Q: The target is the secretion system C-terminal sorting domain-containing protein from Winogradskyella psychrotolerans: MNIYPNPVSDNLFISKPNSEVLDVVLYDIYGNSVLQQKTIGESVDVSILTEGIYFIEISSENGRRIQKIIKA

The starting binder is a nanobody, numbered sequentially along its chain: QVQLVESGGGLVQAGGSLRLSCAASRSTYSVLYMGWYRQAPGKQRELVADINLIGFTNYADSVKGRFTIARDNAKNTAYLQMNSLKPEDTAVYYCNAVLITIDAFELWGQGTQVTVSS

In silico complex, binder last:
């Protein structure tokens, strides 16, 4: 599973080999959730977010991943 | 420095209950994720349960309906209530957490033994 681009302007893409449903949460550096989304569509619109550092959490039945994201 | 401190393990008869605790030692970090993995002798470590900062949970199929994970964000502590314990639940249980500032850090506890006798 790959998350790109990073840095990101408008859309984050989640590359995965299957069509599983993902729970997506974005947190700022203070732990506030700024976006929550269920997706099959493999992208997350982040265009409304201010520039800065965020942490994306992606959860499925197969596990949980957290990655640092830089919003341009 | 941040440490995860685990407690609550021990020996229990089948059908019994135990409650595990895991506390992160520093309140200045946000703890995004907390969970437990377990490892029995000769087996691979497996996820048991986890919970994120906003309360979303996952459970291994083998523990659904018997185990419940919860967290107290004010104390940076997670709890695993283990009911209807079976001998196959016997393992070392490891707390795992991801903490953030401007970077993310993954931490593991020392492990706590859970033994379920028949």
């Amino acid at each position: 599973m790959n998350i790109y681009p990073n840095p990101v302007s408008d859309n984050l893409f989640i590359s995965k080999p299957n069509s599983e449903v993902l729970d997506v949460v974005l947190y700022d550096i203070y732990g506030n959730s700024v976006l929550q989304q269920k997706t099959i569509g493999e992208s997350v619109d982040v265009s409304i977010l201010t520039e800065g550092i965020y942490f994306i959490e992606i959860s499925s039945e197969n596990g949980r991943r957290i990655q640092k994201i830089i919003k341009a | 420095q941040v440490q995860l401190v685990e407690s609550g393990g021990g020996l229990v008869q089948a059908g019994g209950s135990l409650r595990l605790s895991c506390a992160a030692s520093r309140s200045t970090y946000s703890v995004l994720y907390m969970g437990w993995y377990r490892q029995a002798p000769g087996k691979q470590r497996e996820l048991v349960a986890d919970i994120n900062l906003i309360g979303f949970t996952n459970y291994a199929d083998s523990v659904k309906g018997r185990f419940t994970i919860a967290r107290d964000n004010a104390k940076n502590t997670a709890y695993l209530q283990m009911n209807s314990l079976k001998p196959e639940d016997t393992a070392v249980y490891y707390c795992n957490a991801v903490l953030i500032t401007i970077d993310a850090f993954e931490l593991w506890g020392q492990g706590t033994q859970v033994t379920v006798s028949s």

A: All structures and outcomes here are computed predictions, so real binding may differ.

Q: The binder's Tyr33 in CDR1 rests against target Arg64, and its Leu53 in CDR2 against target Tyr27 and Gly31. What happens to predicted affinity when Y33E and L53F are introduced?

A: Predicted affinity falls, so the starting design remains the baseline. Glu33 forms a salt bridge with target Arg64 but sits near target Glu57, while Phe53 loses the Gly31 contact. Charge repulsion or the lost contact could be responsible.

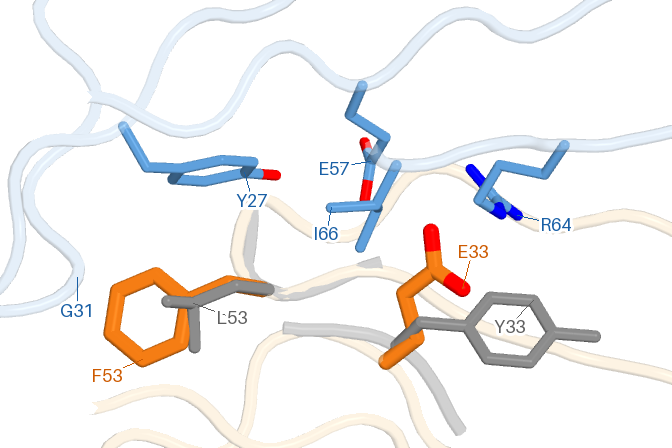
Y33E and L53F, with old side chains gray, new ones orange, and target Tyr27, Gly31, Glu57, Arg64 and Ile66 blue. Each close-up shows one of several predicted models, with close polar atoms joined by dashes; the text follows the consensus of the predictions, so the two can differ.

Q: Binder Asp50 in CDR2 and Asp103 in CDR3 form salt bridges with target Arg64 and Lys68, respectively. What happens to binding with D50Q and D103W?

A: Binding is predicted to deteriorate sharply, and no reliable bound arrangement emerges. Removing both negative partners of these basic residues is a plausible cause.

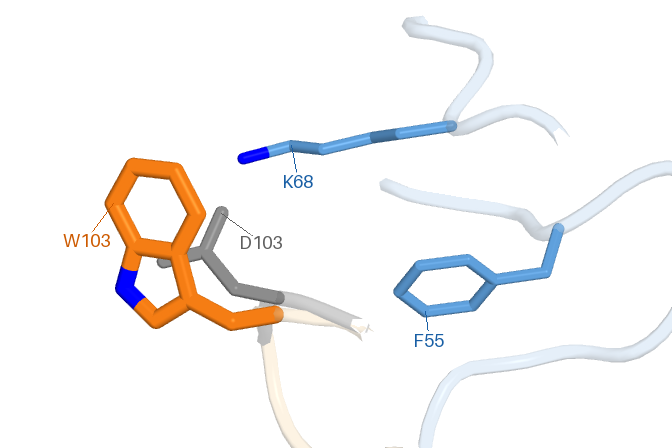
D103W with target Phe55 and Lys68.

Q: Binder Asn52 in CDR2 hydrogen-bonds to target Glu57. Does N52L, together with D103E at the Lys68 salt bridge, favour binding or disfavour it?

A: The pair strongly disfavours it in the prediction, leaving the binder's placement uncertain. Leucine's side chain cannot make that hydrogen bond, though the longer acid at 103 may also matter.

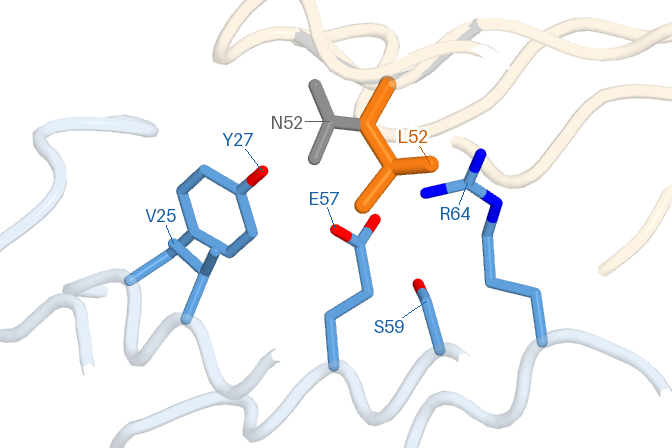
N52L laid onto the baseline's pose, with target Val25, Tyr27, Glu57, Ser59 and Arg64.

Q: Binder Leu32 in CDR1 nestles against target Tyr27 and Ile66, while Ile51 in CDR2 grazes target Arg64. What happens to affinity with L32Y and I51V?

A: Computed affinity falls steeply, with no dependable docking. Tyrosine may be too bulky for leucine's place, but its effect is not isolated.

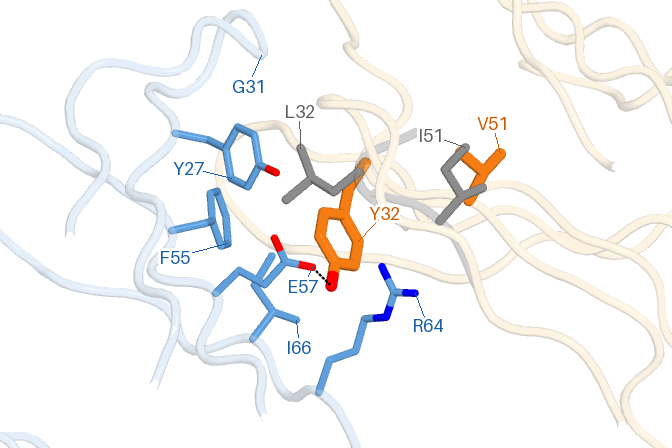
L32Y and I51V with target Tyr27, Gly31, Phe55, Glu57, Arg64 and Ile66.

Q: Binder Ser30 in CDR1 hydrogen-bonds to the backbone of target Tyr30, and Asn58 in CDR2 brushes target Ser60 and Arg64. What happens when the binder carries S30A and N58I?

A: Binding is expected to improve, and this mutant becomes the baseline. Ala30 gives up the hydrogen bond and binder Val98 eases off target Ile66, but Ile58 settles against target Gly63 and Arg64. That added nonpolar contact may outweigh the losses.

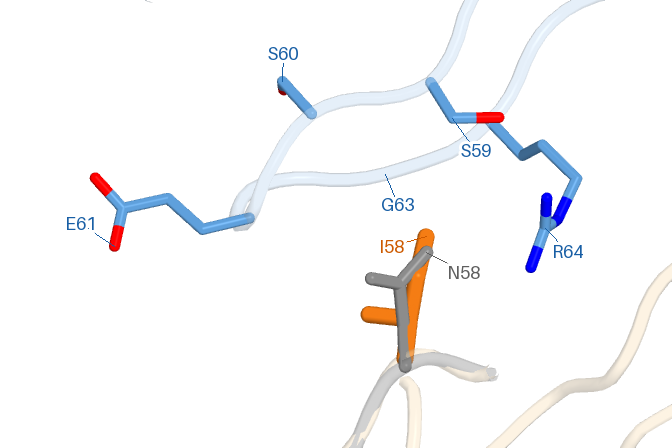
N58I with target Ser59, Ser60, Glu61, Gly63 and Arg64.

Q: Target Ile66 meets binder Leu32 and, faintly now, Val98 in CDR3. Do L32Y and V98L favour binding or disfavour it?

A: They heavily disfavour modelled binding. The complex is too uncertain to read contacts from, but two larger side chains might crowd Ile66.

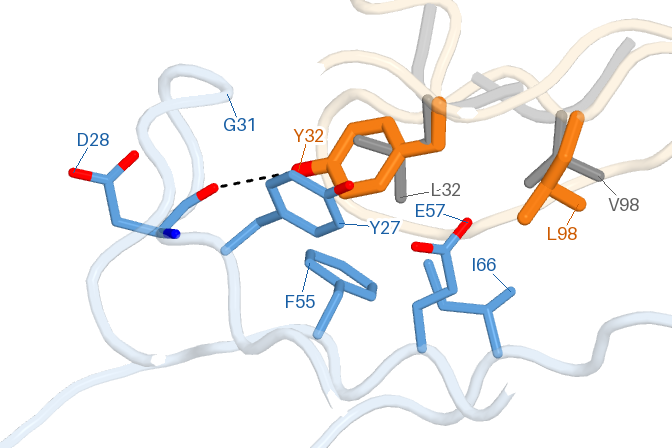
L32Y and V98L with target Tyr27, Asp28, Gly31, Phe55, Glu57 and Ile66.

Q: What happens to affinity when L32Y comes with Y33N, replacing the binder's ring against target Arg64?

A: Predicted affinity falls far below the baseline, again without a trustworthy placement. L32Y has now fared badly with different partners, which casts suspicion on it.

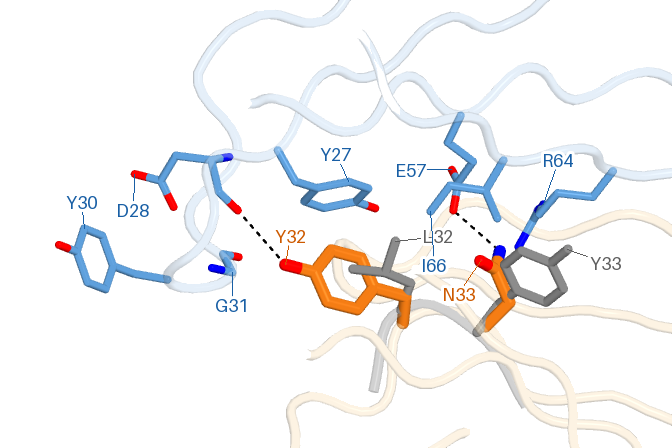
L32Y and Y33N with target Tyr27, Asp28, Tyr30, Gly31, Glu57, Arg64 and Ile66.

Q: Binder Leu32 and Leu53 both lean on target Tyr27. What happens to binding with L32E and L53V?

A: Modelled binding deteriorates greatly, and the fit is unresolved. A charge in a nonpolar patch is probably costly, and the shorter valine may not reach as far.

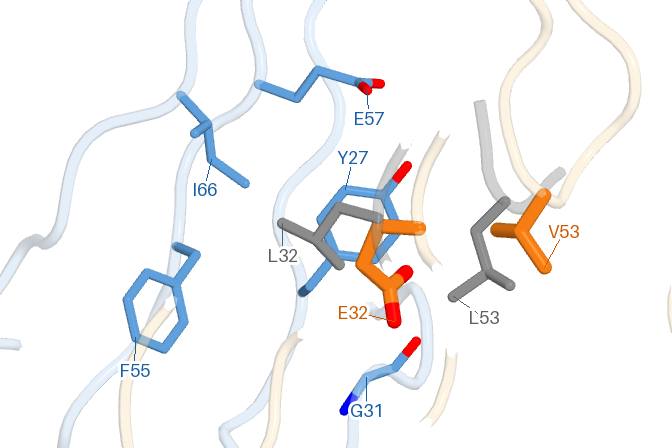
L32E and L53V with target Tyr27, Gly31, Phe55, Glu57 and Ile66.

Q: Binder Ile102 in CDR3 touches target Ile53 and makes a backbone hydrogen bond to target Lys68. Does I102L, with V98S beside target Ile66, favour binding or disfavour it?

A: The pair is predicted to disfavour it strongly. Ser98 still only skims Ile66, which binder Tyr33 now contacts. Leu102 loses both of isoleucine's interactions, which may account for the drop.

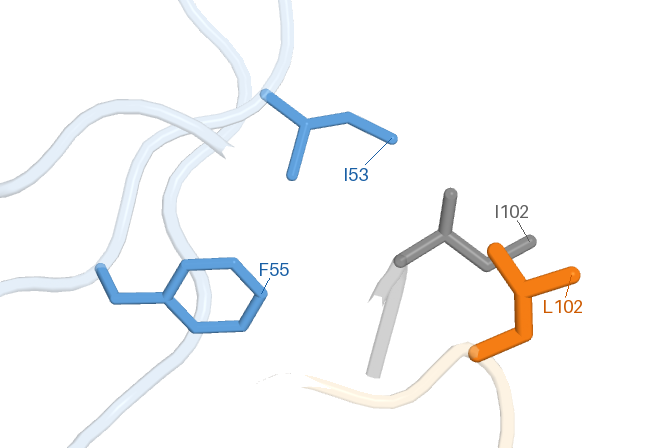
I102L with target Ile53 and Phe55.

Q: Binder Leu32 lies against target Tyr27 and Ile66, whereas Glu106 in CDR3 has no lasting target contact. What happens to affinity with L32I and E106D?

A: Computed affinity falls sharply. Yet Ile32 keeps both partners, Asp106 stays unengaged, and binder Val98 regains its hold on Ile66. The contacts do not explain this result.

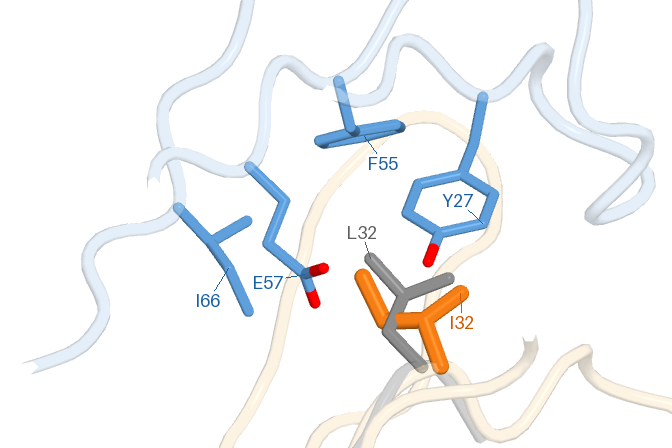
L32I with target Tyr27, Phe55, Glu57 and Ile66.

Q: What happens when the binder carries V98Y, beside target Ile66, and I102L, at the contact with target Ile53 and Lys68?

A: Binding is expected to deteriorate severely, although Tyr98 and binder Tyr33 both meet Ile66. Leu102 keeps the backbone bond but trades Ile53 for target Ile29. I102L is again a suspect, though it is not isolated.

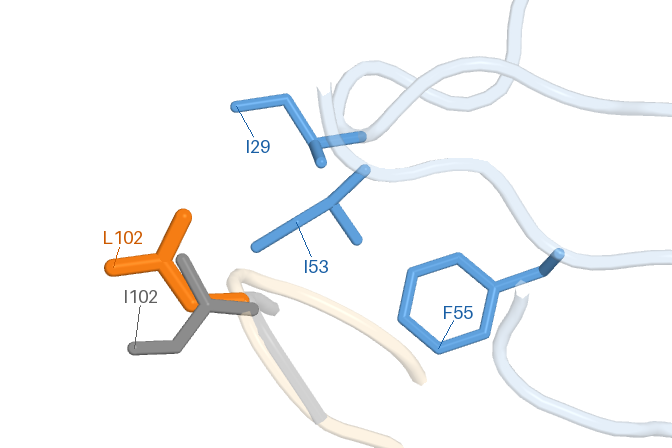
I102L with target Ile29, Ile53 and Phe55.

Q: In CDR2, Asn52 hydrogen-bonds to target Glu57 and touches target Arg64, to which binder Phe56 makes a backbone hydrogen bond. Do N52Y and F56L favour binding or disfavour it?

A: They greatly disfavour predicted binding, and no convincing complex appears. A backbone bond need not depend on the side chain, so the bulky Tyr52 seems the likelier cause.

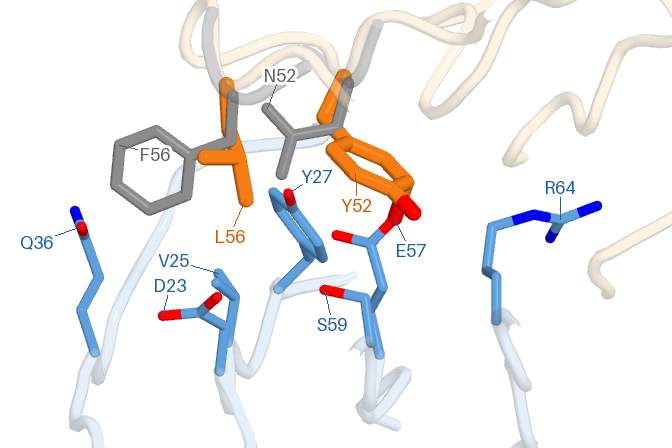
N52Y and F56L with target Asp23, Val25, Tyr27, Gln36, Glu57, Ser59 and Arg64.

Q: What happens to affinity with N52H and F56M at those same contacts?

A: Modelled affinity falls steeply, with the binder's position in doubt. Histidine can form hydrogen bonds, so asparagine's size and geometry may matter too, although every replacement has come with another mutation.

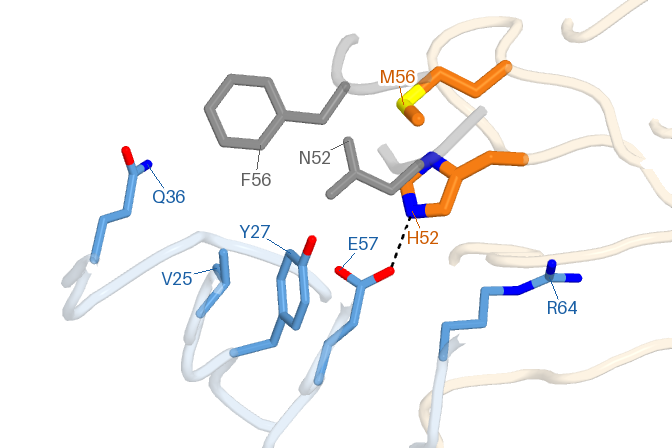
N52H and F56M with target Val25, Tyr27, Gln36, Glu57 and Arg64.

Q: In CDR3, Ile100 sits against target Ile29 and Phe55, and Asp103 pairs with target Lys68. What happens to binding with I100T and D103E?

A: Predicted binding deteriorates. Glu103 keeps the salt bridge, but Thr100 loses Ile29, and binder Ile102 loses its links to target Ile53 and Lys68. The loop probably sits less snugly on this largely hydrophobic patch.

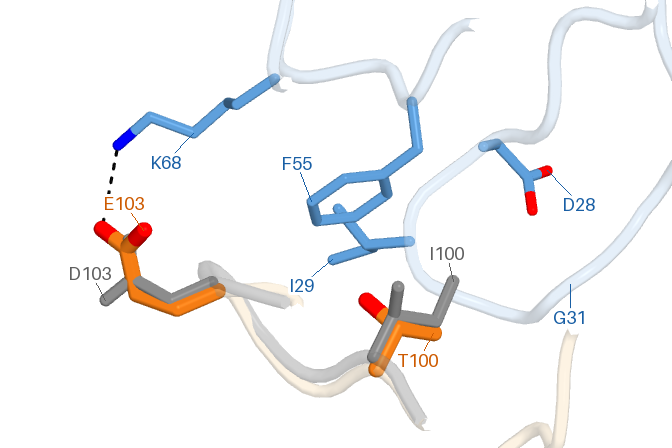
I100T and D103E with target Asp28, Ile29, Gly31, Phe55 and Lys68.

Q: Binder Tyr33 meets target Arg64, and binder Ile102 meets target Ile53 and Lys68. Do Y33W and I102E favour binding or disfavour it?

A: Neither, it seems from the prediction, so the baseline stays. Trp33 spreads over target Glu57, Arg64, Arg65 and Ile66, while Glu102 preserves isoleucine's interactions. The mutations could be neutral or could offset each other.

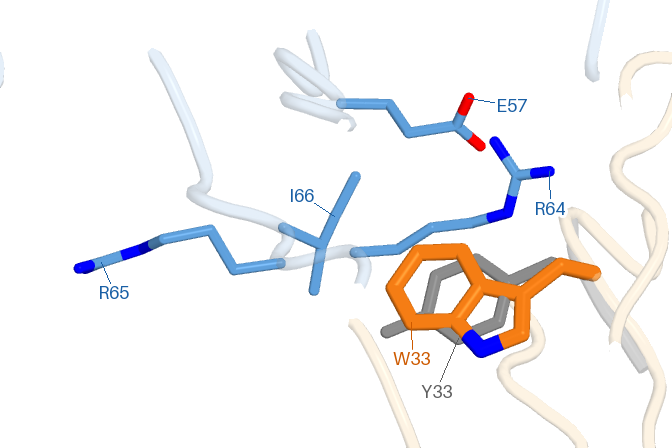
Y33W with target Glu57, Arg64, Arg65 and Ile66.

Q: Binder Phe56 has its backbone bond to target Arg64, and Thr101 in CDR3 lightly brushes target Ile29 and Phe55. What happens to affinity with F56N and T101G?

A: Predicted affinity rises, and both mutations join the baseline. Asn56 and Gly101 keep the old contacts. Elsewhere, binder Tyr33, Asp50 and Val98 close up against target Glu57, Arg64 and Ile66, respectively, while binder Ile102 leaves target Ile53. The smaller residues may let the loops settle better.

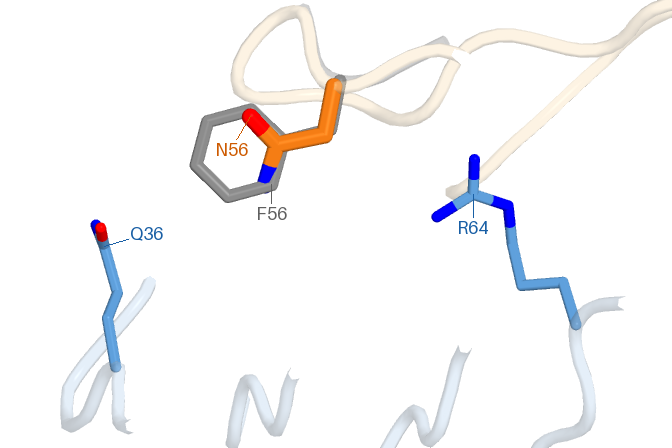
F56N with target Gln36 and Arg64.

Q: Which design is best overall?

A: The one carrying S30A, F56N, N58I and T101G, predicted to bind far better than the start, with a confidently modelled interface: QVQLVESGGGLVQAGGSLRLSCAASRSTYAVLYMGWYRQAPGKQRELVADINLIGNTIYADSVKGRFTIARDNAKNTAYLQMNSLKPEDTAVYYCNAVLIGIDAFELWGQGTQVTVSS

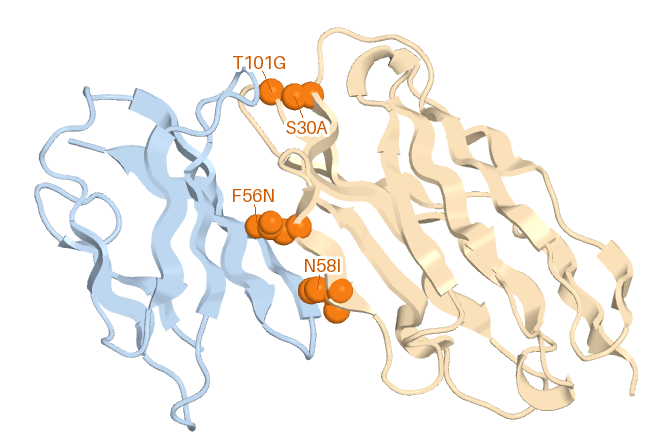
The final complex, with the target pale blue, the binder pale orange and side chains that differ from the start as orange spheres.

Q: What does this target want from a binder?

A: The predictions favour nonpolar cover over its strands and nearby loop: binder Leu32 and Leu53 around target Tyr27, Ile54 on target Val25 and Gln36, Val98 on target Ile66, and Ile100 and Ala104 on target Phe55. They also favour matched polar partners: Asp50 for target Arg64, Asp103 for target Lys68, and compact Asn52 for target Glu57. An aromatic residue at binder position 33 and isoleucine at 58 flank Arg64, while positions 56 and 102 supply backbone hydrogen bonds.

Because the mutations come in pairs, individual effects remain inferences. Still, the predictions argue against replacing binder Leu32 or Asn52, removing both salt bridges, placing an acid near target Glu57, making binder position 100 polar, or putting leucine at 102.